User: The target is the septation regulator SpoVG from Eubacteriales.

Target sequence: MTITDIKIRKLIDEGKVRAVVSVTFDDSLVCHDIRVIAGEQREFIATPSRRTSDGTFIDIVHPINSAFRTFLEESVLKAYHEELDRRSQQQAPGE

Starting nanobody, numbered sequentially along the chain: QVQLVESGGGSVQAGGSLRLSCAASGYTYYIFAMGWFRQAPGKEREGVAALDLFQDETYYADSVKGRFTVSLDNAKNTVYLQMNSLKPEDTALYYCAAQDVNLGGGSSGRRIIYWGQGTQVTVSA

Co-folded model of the target and the binder:
């Protein structure tokens, strides 16, 4: 399974959520609502979830092994930082 | 390793108010949601209120809407439940719960849930 596109749908400047991201796999399947999270020690991703009737949350699209989770996370974080760099180059310092 | 410390329970007459608090400690930077559950004698535990720690969404059981408010003090990693207009049927053991981000789970999509010890709320007529 390969990642064939990553789109930063929204950049968020404040709070724990820093981006909302869509990832396309094998030019065939898109996963929306992957989020970049600013943790206290490192950045990580959160996969899409839904609330169950008992008030808890479950993941609806997620890696099932740590190797793929690491690959997905590193790919998304790389794309996120590239987009931050593009944004800073387009927005000169100042007002 | 996550520890939840609840406080604020007690006895009150119908129409009164109580404020519960739940402080989270330990490896809390992966906790994305916190909430309150309750269990009355002879009944199943039910979700009362929940809050996304990213503040995207809140949830309330129909029986408490308009009377209960969940809130977060992000600086203290503490969630509160403000309970107003209390009724005898609100009498229950109230539990704080927290869920982490699934960082390496299996195929189920289940996130780890941490539970507090519970604090008793008793509402007399």
């Amino acid at each position: 399974m390969t990642i064939t596109d990553i789109k930063i749908r929204k950049l968020i400047d404040e709070g724990k959520v820093r981006a909302v991201v869509s990832v396309t796999f094998d030019d065939s399947l898109v996963c929306h609502d992957i989020r970049v999270i600013a943790g206290e020690q490192r950045e990580f991703i959160a996969t899409p979830s839904r609330r169950t009737s008992d008030g808890t949350f479950i993941d609806i699209v997620h890696p099932i092994n740590s190797a793929f989770r690491t690959f997905l996370e590193e790919s998304v974080l790389k794309a996120y930082h590239e987009e931050l760099d593009r944004r800073s180059q387009q927005q000169a310092p100042g007002e | 390793q996550v520890q939840l410390v609840e406080s604020g329970g007690g006895s009150v007459q119908a129409g009164g108010s109580l404020r519960l608090s739940c402080a989270a400690s330990g490896y809390t930077y992966y906790i994305f949601a916190m909430g309150w559950f309750r269990q009355a004698p002879g009944k199943e535990r039910e979700g009362v209120a929940a809050l996304d720690l990213f503040q995207d969404e809140t949830y309330y059981a129909d029986s408490v809407k308009g009377r209960f408010t969940v809130s977060l003090d992000n600086a203290k990693n503490t969630v509160y439940l403000q309970m107003n207009s209390l009724k005898p049927e609100d009498t229950a053991l109230y539990y704080c719960a927290a869920q982490d981000v699934n960082l390496g789970g299996g195929s189920s999509g289940r996130r780890i849930i941490y539970w507090g010890q519970g604090t008793q709320v008793t509402v007399s007529a």

Advisor: All structures and binding changes here are a computational model's predictions, not measurements.

User: What do Leu103Val and Gly105Arg in the binder's CDR3 do?

Advisor: Predicted affinity is essentially unchanged. Neither the start nor this mutant has a reliable placement on the target, so there are no contacts to interpret.

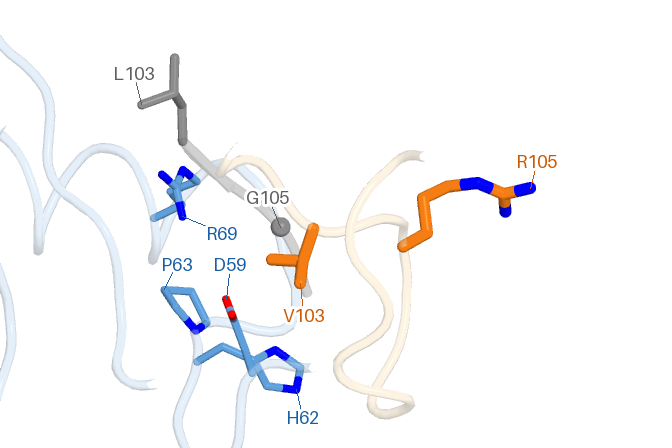
Leu103Val and Gly105Arg near target Asp59, His62 and Arg69, with the old binder overlaid on the new pose; old side chains are gray, new ones orange and target residues blue. In every panel, a dashed line is a polar contact in that particular model; a bond that most other predictions lack is treated as absent in the text.

User: And Leu103Gly with Ile112Pro, also in CDR3?

Advisor: Computed binding stays level. The binder's position remains uncertain, and the start is kept.

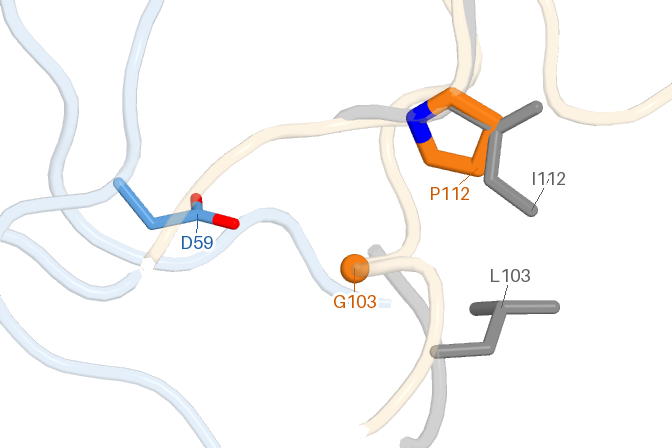
Leu103Gly and Ile112Pro with target Asp59, the old binder overlaid on the new pose.

User: What about Gln99Tyr, Asn102His, Leu103Glu and Gly109Trp in that loop?

Advisor: Predicted affinity decreases. With no dependable pose before or after, contacts cannot explain why.

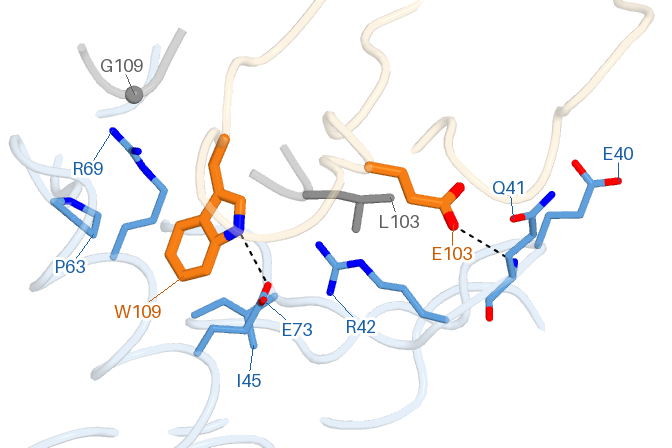
Gly109Trp and Leu103Glu with target Arg42, Pro63 and Arg69, the old binder overlaid on the new pose.

User: How does Ala33Glu in CDR1 fare with Gly109Leu?

Advisor: Computed binding goes down. Both substitutions enlarge small residues, but the pose is too uncertain to reveal a cause. The start remains the best design so far.

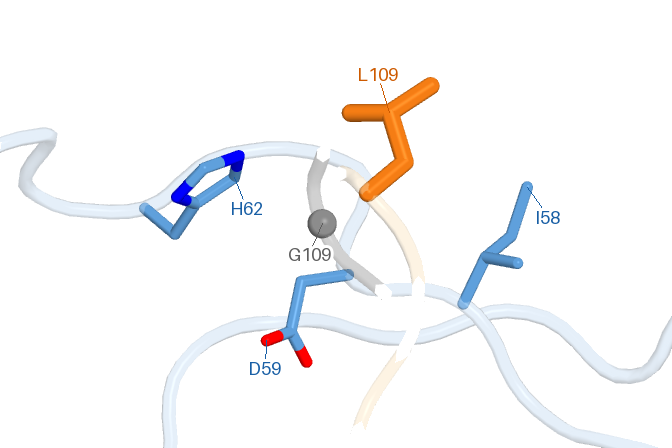
Gly109Leu beside target Ile58, Asp59 and His62.

User: What about Tyr29Asp in CDR1, Phe54Tyr in CDR2 and Ser107Pro in CDR3?

Advisor: Predicted affinity increases greatly, making this the best design so far. A well-defined pose appears. Binder Asp29 lies against target Gly39 and Glu40, hydrogen bonding through its own backbone to target Lys16 and also to the backbone of target Glu40 and Gln41. A short carboxylate suits a loop's backbone amides, which may help anchor CDR1. Binder Tyr54 rests on the hydrophobic target residues Val17, Ile37 and Ala46, while Pro107 only grazes target His62 and Ile64. The three substitutions share the credit.

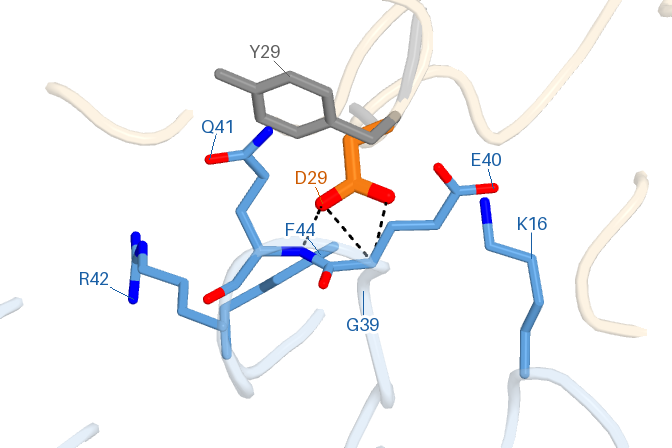
Tyr29Asp among target Lys16, Gly39, Glu40 and Gln41.

User: From there, what do Asp29Tyr, Tyr54Phe, Gln55Met and Val101Leu do?

Advisor: Computed binding goes down sharply, and the pose becomes uncertain again. Besides the contacts of binder Asp29 and Tyr54, the mutant disturbs those of Gln55 with target Arg35 and of Val101 with target Phe44 and Ala46. Any of these could matter.

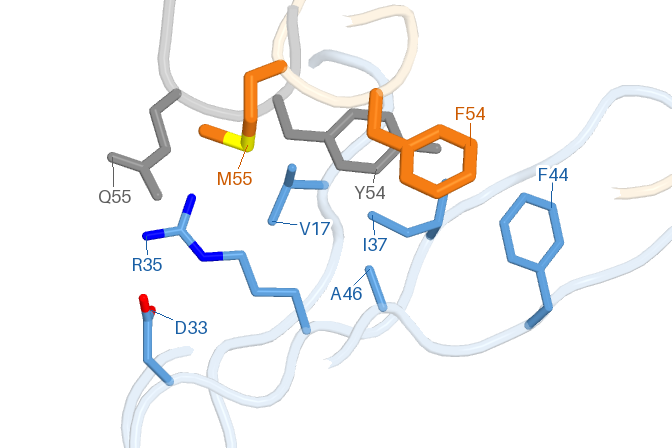
Tyr54Phe and Gln55Met near target Val17, Arg35, Ile37 and Ala46.

User: And Tyr30Asp in CDR1 with Ile113Ser in CDR3?

Advisor: There is a large decrease in predicted affinity, with no reliable pose left. Binder Tyr30 had hydrogen bonded to target Arg42 and leaned on Phe44, while Ile113 touched target Thr56. Smaller, polar replacements probably cannot cover those surfaces.

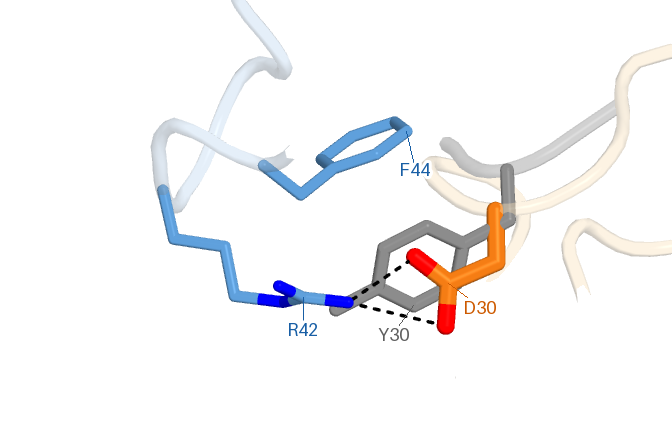
Tyr30Asp beside target Arg42 and Phe44.

User: What happens with Leu103Ala and Gly109Leu?

Advisor: Computed binding goes down. Both positions keep their backbone hydrogen bonds, to target Arg69 and Asp59 respectively. Elsewhere, binder Tyr54 trades target Ala46 for Lys16, binder Phe37 leaves target Gly55, and binder Tyr59 leaves target Phe57, suggesting a shift to a looser fit.

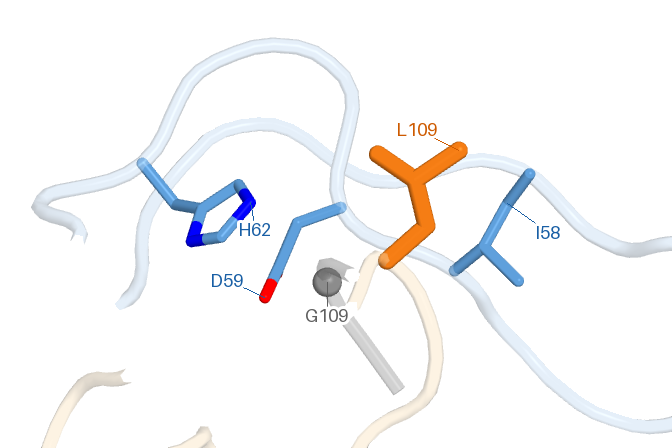
Gly109Leu next to target Ile58, Asp59 and His62.

User: How about Ala33Arg with Asn102Arg?

Advisor: Predicted affinity decreases steeply, and the binder loses its defined placement. Its Ala33 had sat against target Phe57, where arginine may not fit. Its Asn102 had a backbone hydrogen bond to target Arg69, which might repel another positive charge.

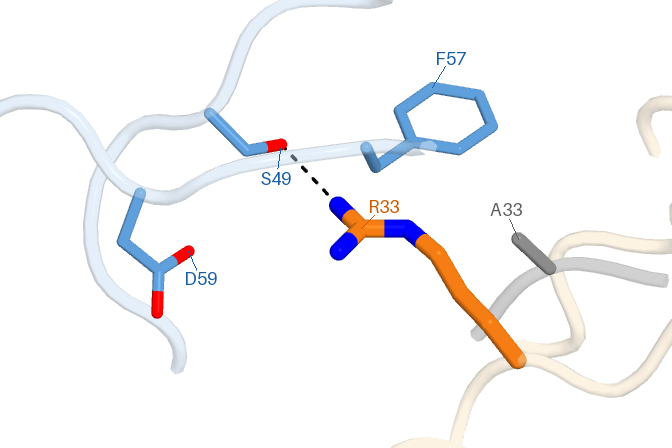
Ala33Arg near target Ser49, Phe57 and Asp59.

User: What do Gly105Ser, Pro107Gly and Ile113Leu do to CDR3?

Advisor: They make computed binding go down. Binder position 105 moves its faint contact from target Pro63 and Ile64 to Ser66, and 107 still skims target His62 and Ile64. Leu113 only brushes target Thr56, and binder Tyr54 loses target Ala46. Replacing proline with glycine may also loosen the loop.

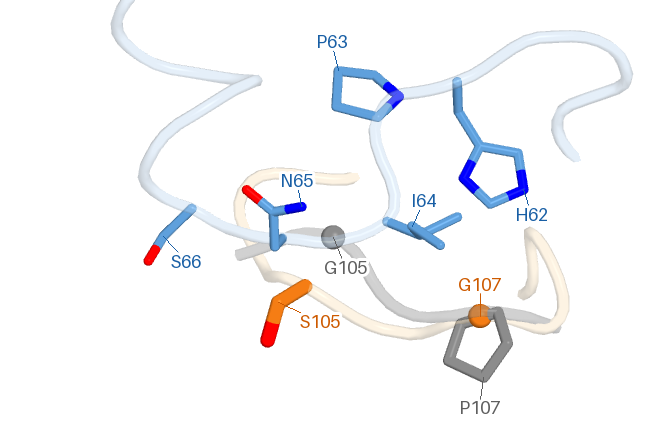
Gly105Ser and Pro107Gly along target His62 to Ser66.

User: What about Tyr54Phe, Asp100Leu, Gly104Leu and Arg110Lys?

Advisor: Predicted affinity increases, and this becomes the best design so far. Binder Phe54 keeps the hydrophobic contacts with target Val17, Ile37 and Ala46 and adds a backbone hydrogen bond to target Arg35, so the tyrosine hydroxyl looks dispensable. Leu104 forms a main-chain hydrogen bond with target Ser66, which glycine only grazed. Position 100 stays clear of the target, and Lys110 gives up arginine's faint contacts. No substitution can be credited alone.

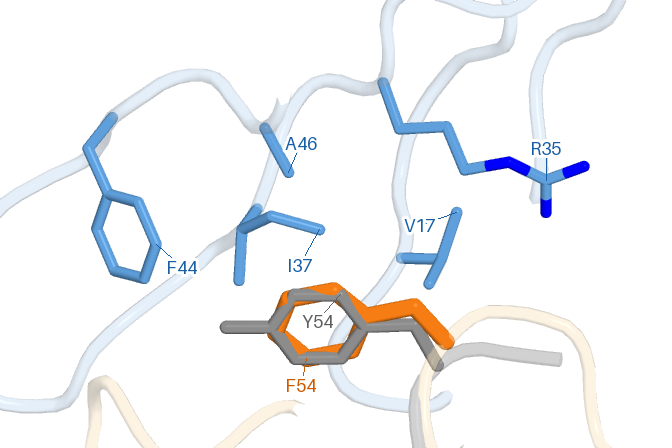
Tyr54Phe among target Val17, Arg35, Ile37 and Ala46.

User: On that design, what do Phe32Ser in CDR1 and Ile112Pro do?

Advisor: Computed binding goes up, so both carry forward into the best design so far. Neither new residue holds onto the target, and binder position 32 actually gives up target Phe57. However, binder Asp52 now meets that ring, and Gly106 pairs its backbone with target Ile64's. Binder Val101 loses target Ala46, and Ile113 loses target Thr56. The benefit may be indirect, through reshaped loops.

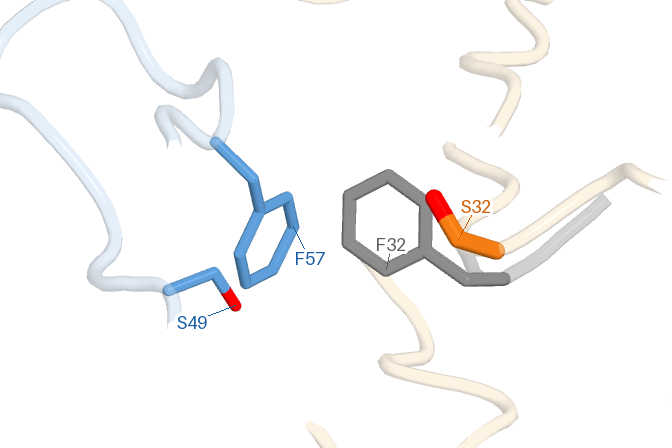
Phe32Ser near target Ser49 and Phe57.

User: And Asp29Tyr, Leu100Arg, Leu104Tyr and Gly105Ser?

Advisor: Predicted affinity decreases. Binder Tyr29 still touches target Gly39 and Glu40 and removes a like-charge pairing with Glu40, but lacks aspartate's hydrogen bonds. Tyr104 loses the backbone bond to target Ser66, and Arg100 makes no lasting contact. Ser105 settles against target Ile64 and Asn65, apparently too little to compensate.

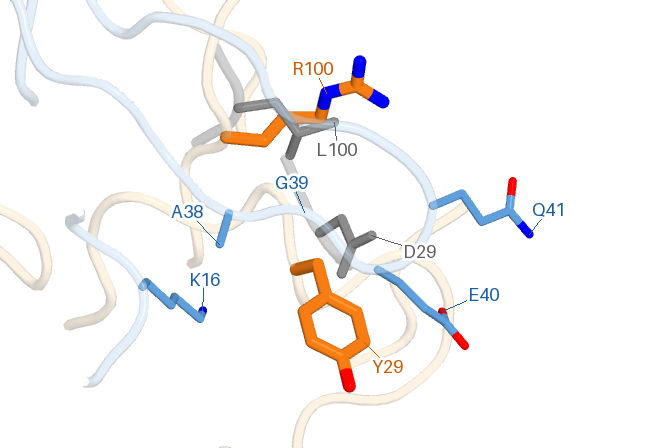
Asp29Tyr and Leu100Arg, with target Lys16, Gly39 and Glu40.

User: What about Asp29Glu, Tyr30Trp and Gly109Leu?

Advisor: Computed binding goes down a long way. Binder Glu29 bonds to the backbone of target Glu40 and Gln41 but loses Lys16, and the like charges stay close. Trp30 covers target Arg42 and Phe44 without tyrosine's hydrogen bond. Leu109 keeps its bond to target Asp59 and adds contact with Ile58 and His62. The lost CDR1 bonds may outweigh that packing, though every mutant replacing Gly109 has also done worse, always alongside other substitutions.

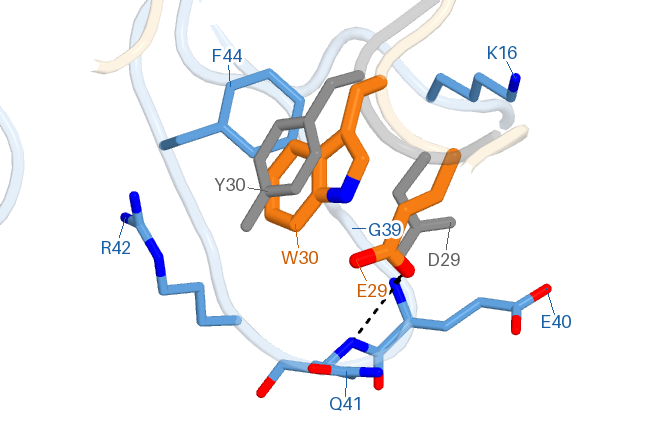
Asp29Glu and Tyr30Trp with target Lys16, Glu40, Arg42 and Phe44.

User: How does Asp29Tyr do with Leu104Gly?

Advisor: Predicted affinity decreases. Binder position 29 loses its hydrogen bonds, and neighboring Tyr30 loses its bond to target Arg42. Gly104 gives up target Ser66 and just skims Pro63 and Arg69. Binder Arg111 switches from target Thr47's backbone to Ser49. Both loops seem less well secured.

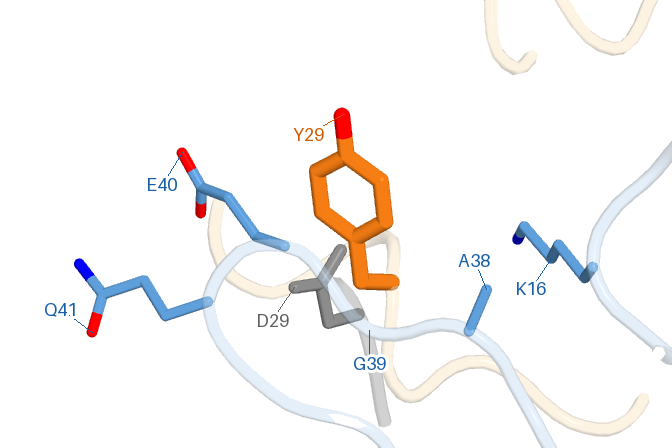
Asp29Tyr beside target Lys16, Gly39, Glu40 and Gln41.

User: What about Asp52Asn and Thr58Ile in CDR2, with Gly106Ser?

Advisor: Computed binding hardly moves, so the mutant is not adopted. Binder Asn52 stays on target Phe57 and adds a hydrogen bond to Ser49, while position 58 remains out of contact. Ser106 trades target Ile64 for backbone bonds with His62 and Pro63. Binder Gln55 gains bonds to target Asp33 and Ser49, but binder Tyr59 leaves target Phe57. Gains and losses appear to cancel.

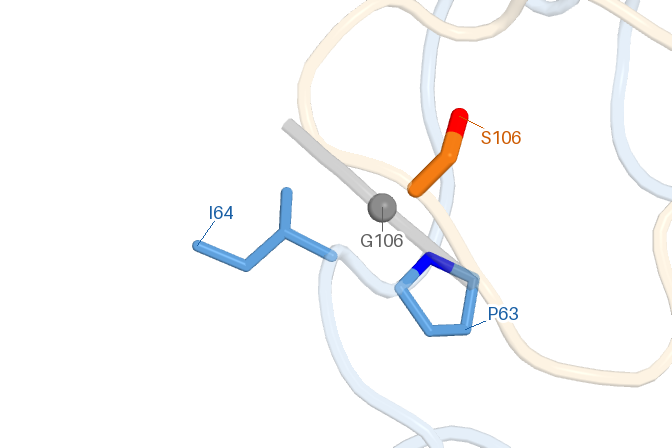
Gly106Ser beside target Pro63 and Ile64.

User: And Asp52Trp, Val101Leu and Ser108Gly?

Advisor: The result is a large decrease in predicted affinity. Binder Trp52 spreads beyond target Phe57 to Arg51 and Gly55, Leu101 reaches target Ala46 as well as Phe44, and Gly108 remains peripheral. Yet binder Phe37 loses target Gly55, Phe54 loses target Val17, and Tyr59 loses target Phe57. The bulkier side chains may push established contacts apart.

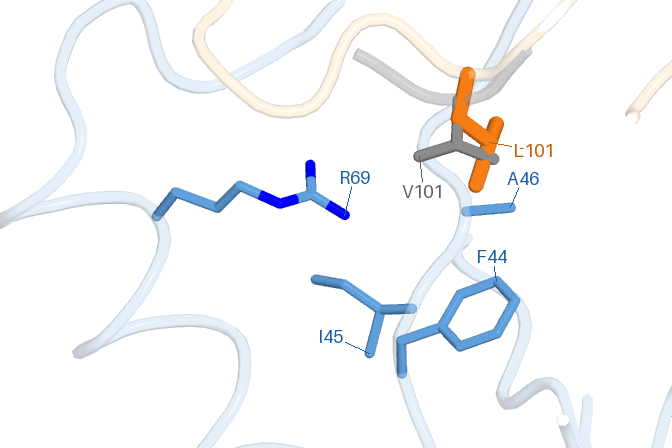
Val101Leu near target Phe44, Ile45 and Ala46.

User: What do Leu103Arg and Leu104Gly do?

Advisor: Predicted affinity holds about steady, and the best design so far stays. Binder Arg103 forms a salt bridge with target Glu73 but approaches the positive Arg42, effects that may offset each other. Gly104 loses target Ser66 and takes over the backbone bond to Arg69. Since glycine is tolerated here, Asp29Tyr is the likelier cause of their joint decline earlier, although Arg103 could be compensating.

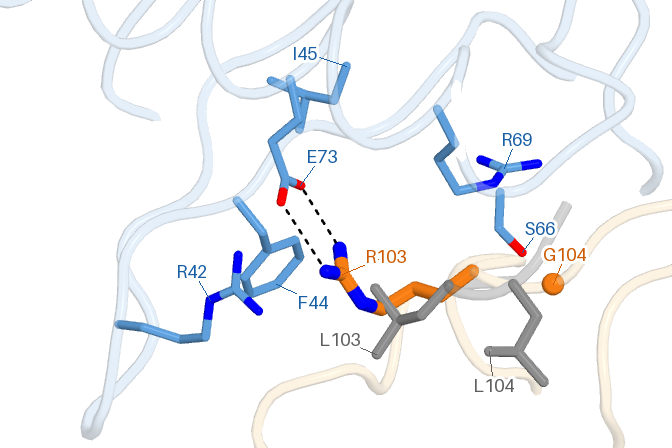
Leu103Arg and Leu104Gly near target Arg42, Ser66, Arg69 and Glu73.

User: Which design is best overall?

Advisor: The one from the Phe32Ser and Ile112Pro mutant, with predicted affinity far above the start's and a confidently modelled interface. It also carries Tyr29Asp, Asp100Leu, Gly104Leu, Ser107Pro and Arg110Lys, while position 54 is back to phenylalanine.

Final sequence: QVQLVESGGGSVQAGGSLRLSCAASGYTDYISAMGWFRQAPGKEREGVAALDLFQDETYYADSVKGRFTVSLDNAKNTVYLQMNSLKPEDTALYYCAAQLVNLLGGPSGKRPIYWGQGTQVTVSA

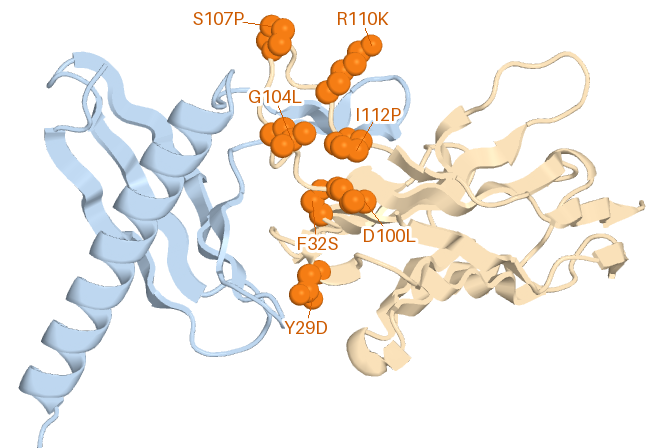
The final complex, with the target pale blue, the binder pale orange and side chains that differ from the start as orange spheres.

User: What does this target want from a binder?

Advisor: In CDR1, the predictions favor aspartate at 29, hydrogen bonding to the target's loops at Lys16 and Glu40, and tyrosine at 30, serving both Arg42 and Phe44. They favor an aromatic ring at binder 54 over target Val17, Ile37 and Ala46. Target Phe57 is a hub, surrounded by binder Ala33, Ala50, Asp52, Tyr59 and Gln99, where small side chains at 33 and 52 seem to fit best.

CDR3 holds on largely through its backbone, with 103, 104, 106 and 109 bonding to target Arg69, Ser66, Ile64 and Asp59 respectively. Its Val101 rests on target Phe44, and Arg111 forms a salt bridge with target Asp59. Prolines at 107 and 112 may help shape it.

The predictions disfavor replacing binder Asp29 or Tyr30, enlarging Ala33, Val101 or Gly109, and placing tryptophan at 52, though these lessons all come from combined substitutions. Extra contact is not expected to help when it displaces the hydrogen bonds and packing already in place.